The binder covers a largely helical surface of DNA primase, where exposed aliphatic and aromatic side chains lie among charged residues and adjoining loops. The binder itself is a helical miniprotein of 91 residues.

Target sequence: MALEVKRKRVDVDLILDQEKAEQVAALGAGLERAMAQHVTEGGNAAVKRIAKQIDKLRDEVKDDTIRITLEALPLSQWRQVLEANIVTENGLPKQRIEDICADAIKLMARKTVPETPVEELANVMTELSDGQISPIWYAIRDLNAKLIDPKDALESASRIIRRQ

Starting binder: GKKYTLPEALSALKRAIDTGDEEEAKKFIEIIADYVKRNFGEEPAYLVKSALEAGRKTGNLKERLKAVRDYAEKRKDFDFAASVELIIVYV

Here is the predicted structure of the unmutated complex.
């Protein structure tokens, strides 16, 4: 019986309207700050307000959004993507996030809604603003991160159980 | 002397760490820090060098490098962040 590795998948949204994508990114940053702060005993009013703003904006950009299902790469392929995108400018090696994302998308994309050729997704990476590309980069980077060592989790669970 | 590409220096650092070769590890940390300095300046080089030196000593290289990457991303220095990510996948 051959061993089968099951790799993690996540969905990420590409918002093609650059101005709207920047608005969503800014609201997301605001939401993160609001969630990290101490809340009044009156509740999480700022958190709920920002969440509603994001939800409304998401409805407004629905027709300009491509949902991309990404699957994690084996470490050797992820390393190759990073290495292959080292370019030399003025005698200095540089890596550009848009080139990395373009190559990663070609390898990682499994499904899109609406259905979009993977080459079109890759080609658009070089035309994205910071707000459009950063969630794609975060999804790619996080998805290809090493897994938590299961030995540590098992030892932690054992300690918790023994405390009882 | 010999010039190293970034992947070559990273592979050499990884080998030095895995074999406990302190002299080689220090050598390649300096080479990697110099690459970062030439590309991104003094502060990025200091951050990467500090993460590599402290992380090697404490055994949490990836955690410390992820903090440098996160700092770079918050400043929207995504090219620096991508270079740190390459370092992370090697160590």

All structures and outcomes here are computed, and none has been confirmed by experiment. Each design is compared with the parent sequence, meaning the best binder so far, which changes only when a design improves on it.

## Design 1: E73Q+D79N

Two binder acids become amides. Glu73, in helix 4, forms a salt bridge with target Arg141, hydrogen-bonds to Trp137 and rests against Tyr138. Asp79, in helix 5, touches target Gln95 and hydrogen-bonds to the Ile97 backbone, near the like charge of Glu98.

In simulations, the variant is predicted to bind far less favorably than the parent sequence and has no reliable pose. Losing the salt bridge is a plausible cause, although either replacement could contribute.

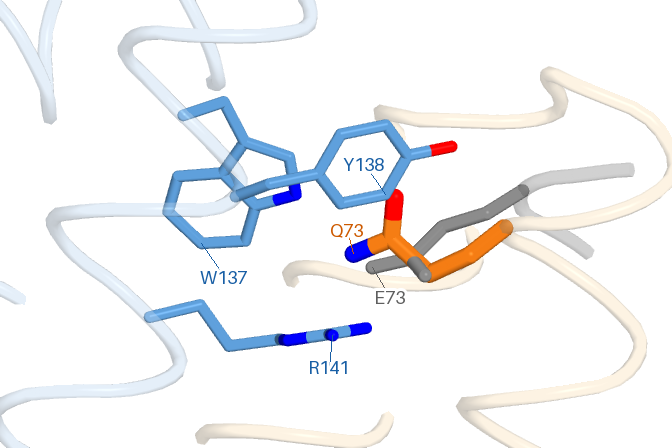
E73Q beside target Trp137, Tyr138 and Arg141, with the old side chain gray, the new one orange and target residues blue. In every panel, a dashed line is a polar contact in that particular model; a bond that most other predictions lack is treated as absent in the text.

## Design 2: R69E+A82L

Binder Arg69, in helix 4, lies against target Arg141 despite their shared charge. Ala82, in helix 5, only grazes target Gln95, Ile100 and Trp137.

Were the binder to take on both replacements, the predicted result would be a large loss of binding, with its placement uncertain. Glutamate ought to complement Arg141, so crowding by leucine may be responsible, but the effects cannot be separated.

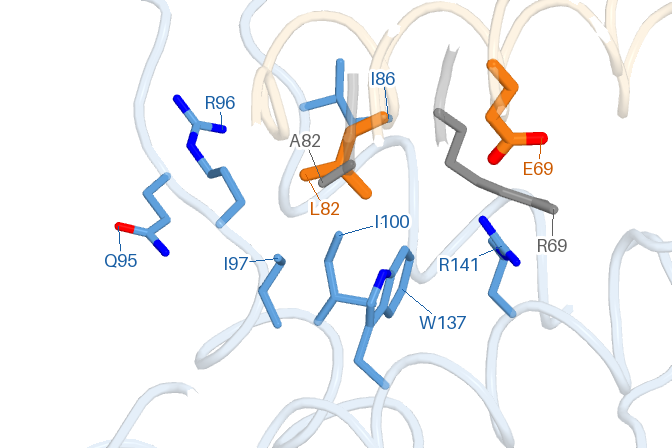
R69E+A82L with target Gln95, Ile100, Trp137 and Arg141.

## Design 3: F78M+E85D

Both positions are in binder helix 5. Phe78 packs against target Ile97, Asp130, Ser134, Trp137 and Tyr138, while Glu85 leans on Trp137.

Next to the parent sequence, the variant is predicted to bind much worse, and no dependable complex emerges. Methionine lacks the flat aromatic face, and aspartate has less reach than glutamate. Either could loosen the packing around Trp137.

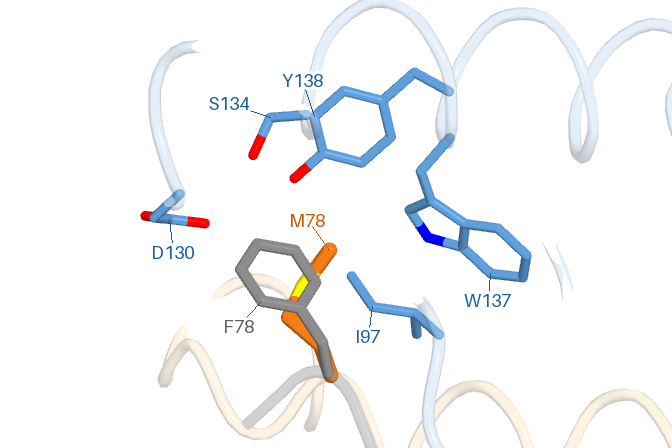
F78M with target Ile97, Asp130, Ser134, Trp137 and Tyr138.

## Design 4: L86V

Binder Leu86, in helix 5, makes a hydrophobic contact with target Leu82.

The variant is computed to bind far less favorably than the parent sequence, without a trustworthy pose. Valine is nonpolar too, but it is shorter and branches near the backbone, so it probably fits this contact poorly.

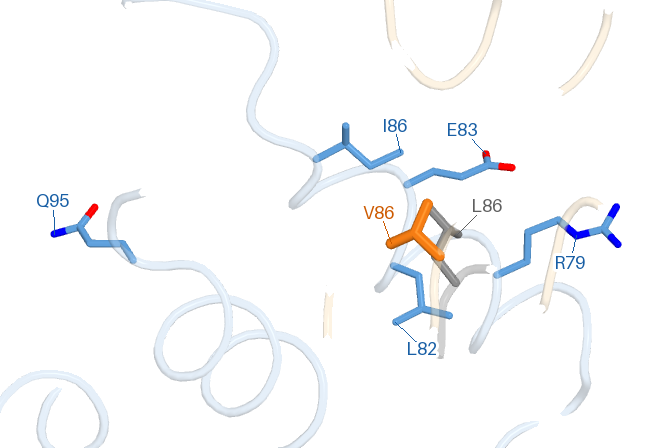
L86V near target Arg79, Leu82, Glu83 and Ile86.

## Design 5: E73D

This replacement keeps the charge of binder Glu73 while shortening the side chain that reaches target Trp137, Tyr138 and Arg141.

Making it leads to a predicted loss of binding, milder than the preceding ones, and leaves the pose in doubt. Charge alone appears insufficient. The carboxylate may need glutamate's length to engage Arg141 and Trp137 together.

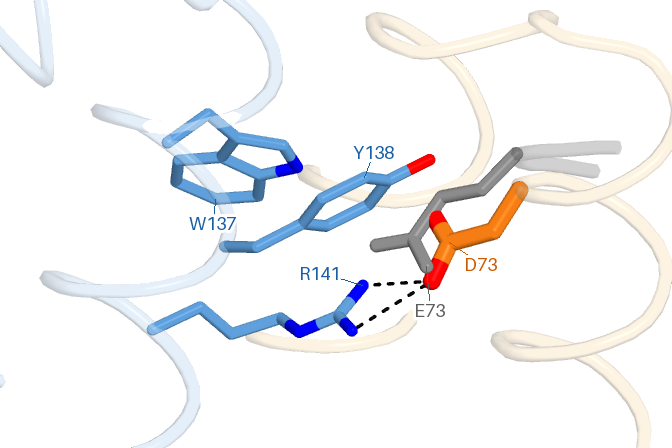
E73D beside target Trp137, Tyr138 and Arg141.

## Design 6: E73Q+L86F

Binder Glu73, the partner of target Arg141, loses its charge, and binder Leu86, which meets target Leu82, becomes aromatic.

Compared with the parent sequence, the variant has much worse predicted binding and cannot be placed with confidence. Glutamine keeps the length but cannot form a salt bridge, while phenylalanine may be too bulky. Neither is tested alone.

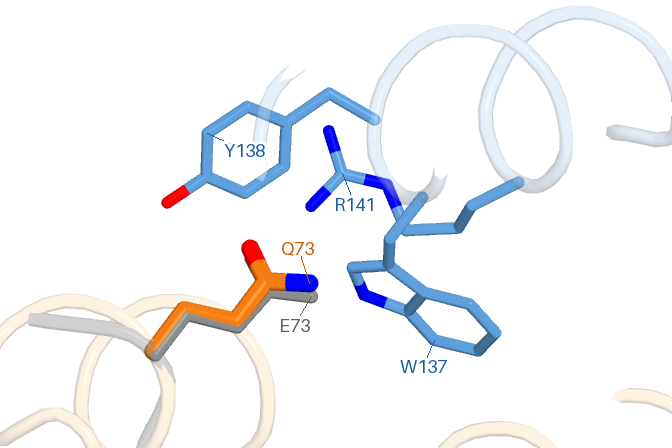
E73Q with target Trp137, Tyr138 and Arg141, the variant superimposed on the earlier design's pose.

## Design 7: R69K+Y90T

Binder Arg69, against target Arg141, is exchanged for another basic residue. Binder Tyr90, late in helix 5, packs against target Arg79 and Glu83 and hydrogen-bonds to the latter.

In simulations, predicted binding is far less favorable, and the arrangement of the complex is uncertain. Threonine retains a hydroxyl but probably cannot carry it as far as Glu83. Lysine may also pack less well than arginine.

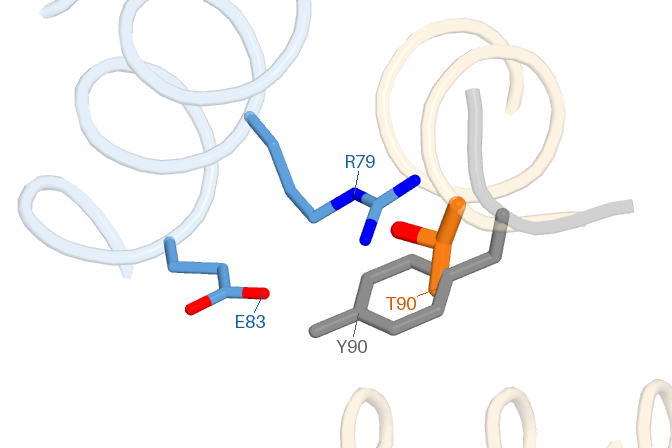
Y90T with target Arg79 and Glu83, the variant superimposed on the earlier design's pose.

## Design 8: L86N

Binder Leu86, the neighbor of target Leu82, gives way to a polar residue of similar size.

Were the binder to adopt it, the expected result would be a large loss of binding, with no reliable pose. An amide is a poor partner for a hydrocarbon surface. Together with L86V, this suggests that the site needs both leucine's shape and its nonpolar character.

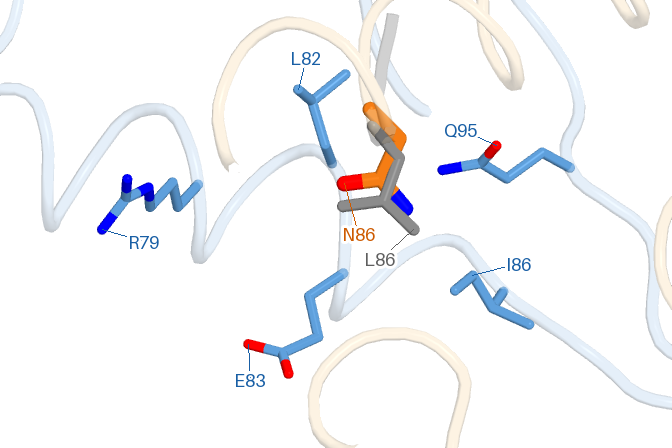
L86N near target Arg79, Leu82, Glu83 and Ile86.

## Design 9: A82W

The largest side chain replaces binder Ala82, which lightly brushes target Gln95, Ile100 and Trp137.

Next to the parent sequence, the variant is predicted to bind much worse and finds no convincing placement. Light contact need not mean spare room. The indole probably keeps helix 5 from settling against the target.

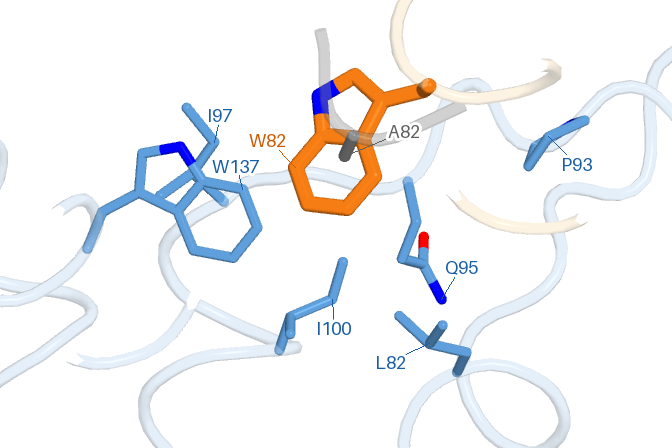
A82W among target Leu82, Gln95, Ile97, Ile100 and Trp137.

## Design 10: K62I

Binder Lys62, in helix 4, lies against Lys146 in a target loop.

In simulations, the variant is predicted to bind more favorably, and it becomes the parent sequence. Ile62 keeps the contact, and binder Lys66 gains a hydrogen bond to the Lys146 backbone, although the backbone of binder Val89 loses one to target Arg79. Isoleucine likely suits the hydrocarbon stem of Lys146 while removing repulsion between the two lysines.

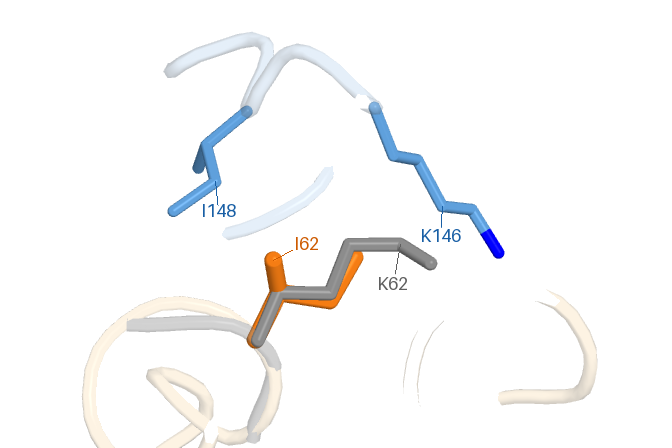
K62I with target Lys146 and Ile148, the old binder superimposed on the new pose.

## Design 11: G20W+A82Y

Binder Gly20 sits in a loop with no steady target contact. Ala82 now skims target Leu82 as well as Gln95, Ile100 and Trp137.

Adding both aromatic residues brings a large predicted loss of binding and a doubtful pose. Tyrosine may crowd the interface as tryptophan seems to at this position, though losing a flexible glycine could also strain the loop.

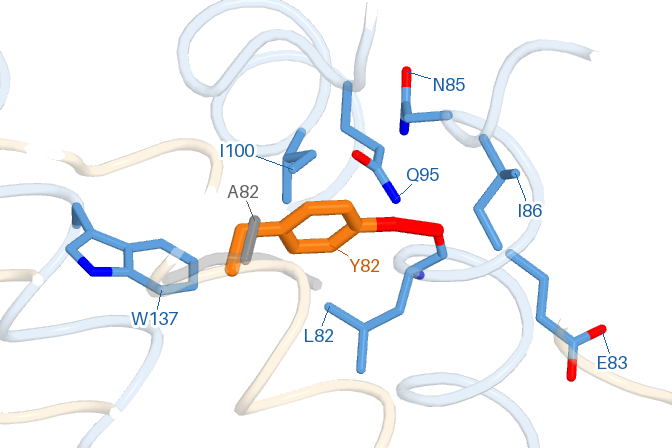
A82Y among target Leu82, Gln95, Ile100 and Trp137.

## Design 12: F78K+A82I

A charged chain replaces binder Phe78 on the target patch around Ile97, Trp137 and Tyr138. A branched one replaces binder Ala82, which only just reaches Trp137 and its neighbors.

Relative to the parent sequence, predicted binding is much worse, and the pose is unreliable. Burying lysine on this largely nonpolar patch would be costly, and isoleucine adds bulk at an apparently tight spot. Their shares are unknown.

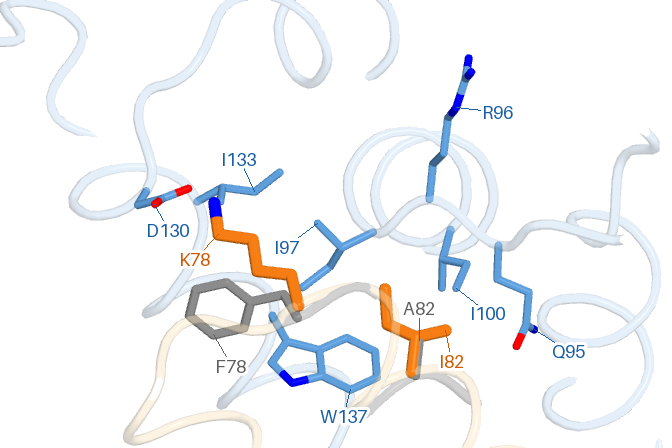
F78K+A82I with target Ile97, Ile100, Asp130 and Trp137, the variant superimposed on the earlier design's pose.

## Design 13: Y35W+D79W

Binder Tyr35, in helix 2, rests on target Pro93. Binder Asp79 contacts target Gln95 and the Ile97 backbone, close to acidic Glu98.

The variant is computed to bind more favorably, and both tryptophans join Ile62 in the parent sequence. Trp35 meets target Ile86 instead of Pro93, and Trp79 stays against Gln95 without the hydrogen bond to Ile97. Binder Ala82 now packs against target Trp137 and binder Leu86 against Glu83, while binder Phe78 leaves Asp130. Added nonpolar surface and relief of charge repulsion may outweigh the lost bond, but neither replacement can be credited alone.

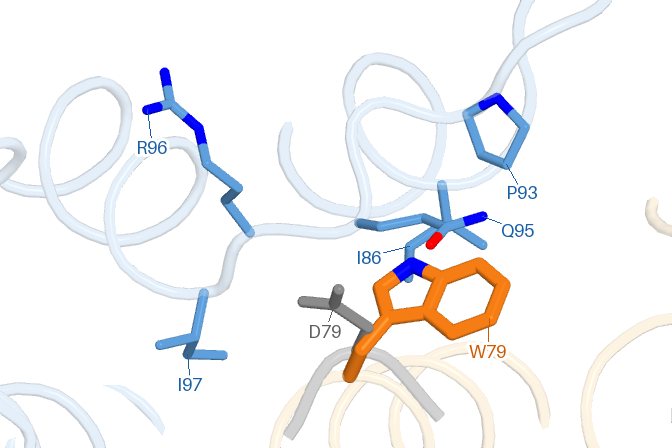
D79W with target Ile86, Pro93, Gln95, Arg96 and Ile97.

## Design 14: R69K+F78M

Binder Arg69 still adjoins target Arg141, and binder Phe78 covers Ile97, Ser134, Trp137 and Tyr138.

Were the parent sequence to take on these replacements, a large loss of binding would be expected, with no well-defined complex. Both preserve general chemistry but exchange a planar group for a flexible chain, which may pack less snugly. Each has appeared only in pairs, so the cause remains open.

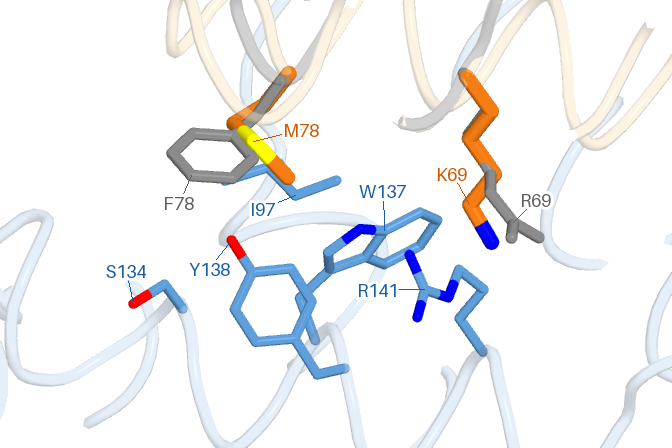
R69K+F78M with target Ile97, Trp137, Tyr138 and Arg141, the variant superimposed on the earlier design's pose.

## Design 15: E24S+V89T

Binder Glu24, in helix 2, makes no lasting contact with the target. Binder Val89, in helix 5, packs against target Leu75, Arg79 and Leu82.

Next to the parent sequence, the variant is predicted to bind better, and both replacements are kept. Thr89 gives up Leu82 but retains the other contacts and hydrogen-bonds to Arg79 through both side chain and backbone. Adding a hydroxyl to a valine-like shape likely suits this partly polar site. Ser24 stays off the interface, though an indirect contribution is possible.

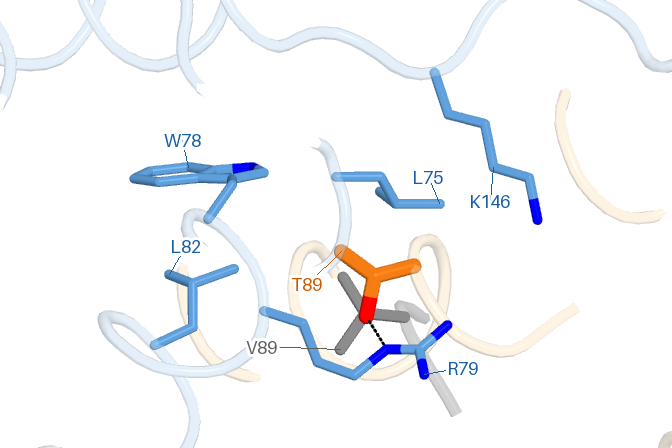
V89T with target Leu75, Trp78, Arg79 and Leu82.

## What this target favors

The best design carries E24S+Y35W+K62I+D79W+V89T. Its predicted binding is far better than that of the starting binder, and its interface is modelled with confidence.

Final binder: GKKYTLPEALSALKRAIDTGDEESAKKFIEIIADWVKRNFGEEPAYLVKSALEAGRKTGNLIERLKAVRDYAEKRKDFWFAASVELIITYV

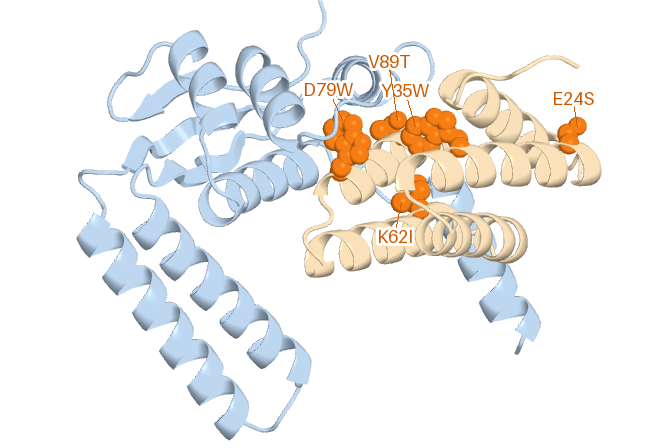
The whole final complex, with the target pale blue, the binder pale orange and side chains that differ from the start as orange spheres.

Binder helices 4 and 5 carry most of the interface. In helix 4, the predictions favor a full-length glutamate at 73, which joins Asp70 in pairing with target Arg141, and nonpolar isoleucine at 62, against target Lys146. In helix 5, they favor leucine at 86, against target Leu82, and a small residue at 82, beside target Trp137.

Support for the other positions comes from paired replacements and is less certain. It favors keeping binder Phe78 on the target's aromatic patch, Arg69 and Glu85 beside Arg141, and Tyr90 within reach of Glu83. It also favors threonine at 89 for target Arg79, and tryptophans at 35 and 79. Both rings touch target Ile86 in the final model, where Trp79 also spreads over Asn85, Gln95, Arg96 and Ile100.

In the binder, the predictions argue against shortening Glu73, placing a shorter or polar residue at 86, or adding bulk at 82. More tentatively, they disfavor neutralizing Glu73 or removing the ring at 78.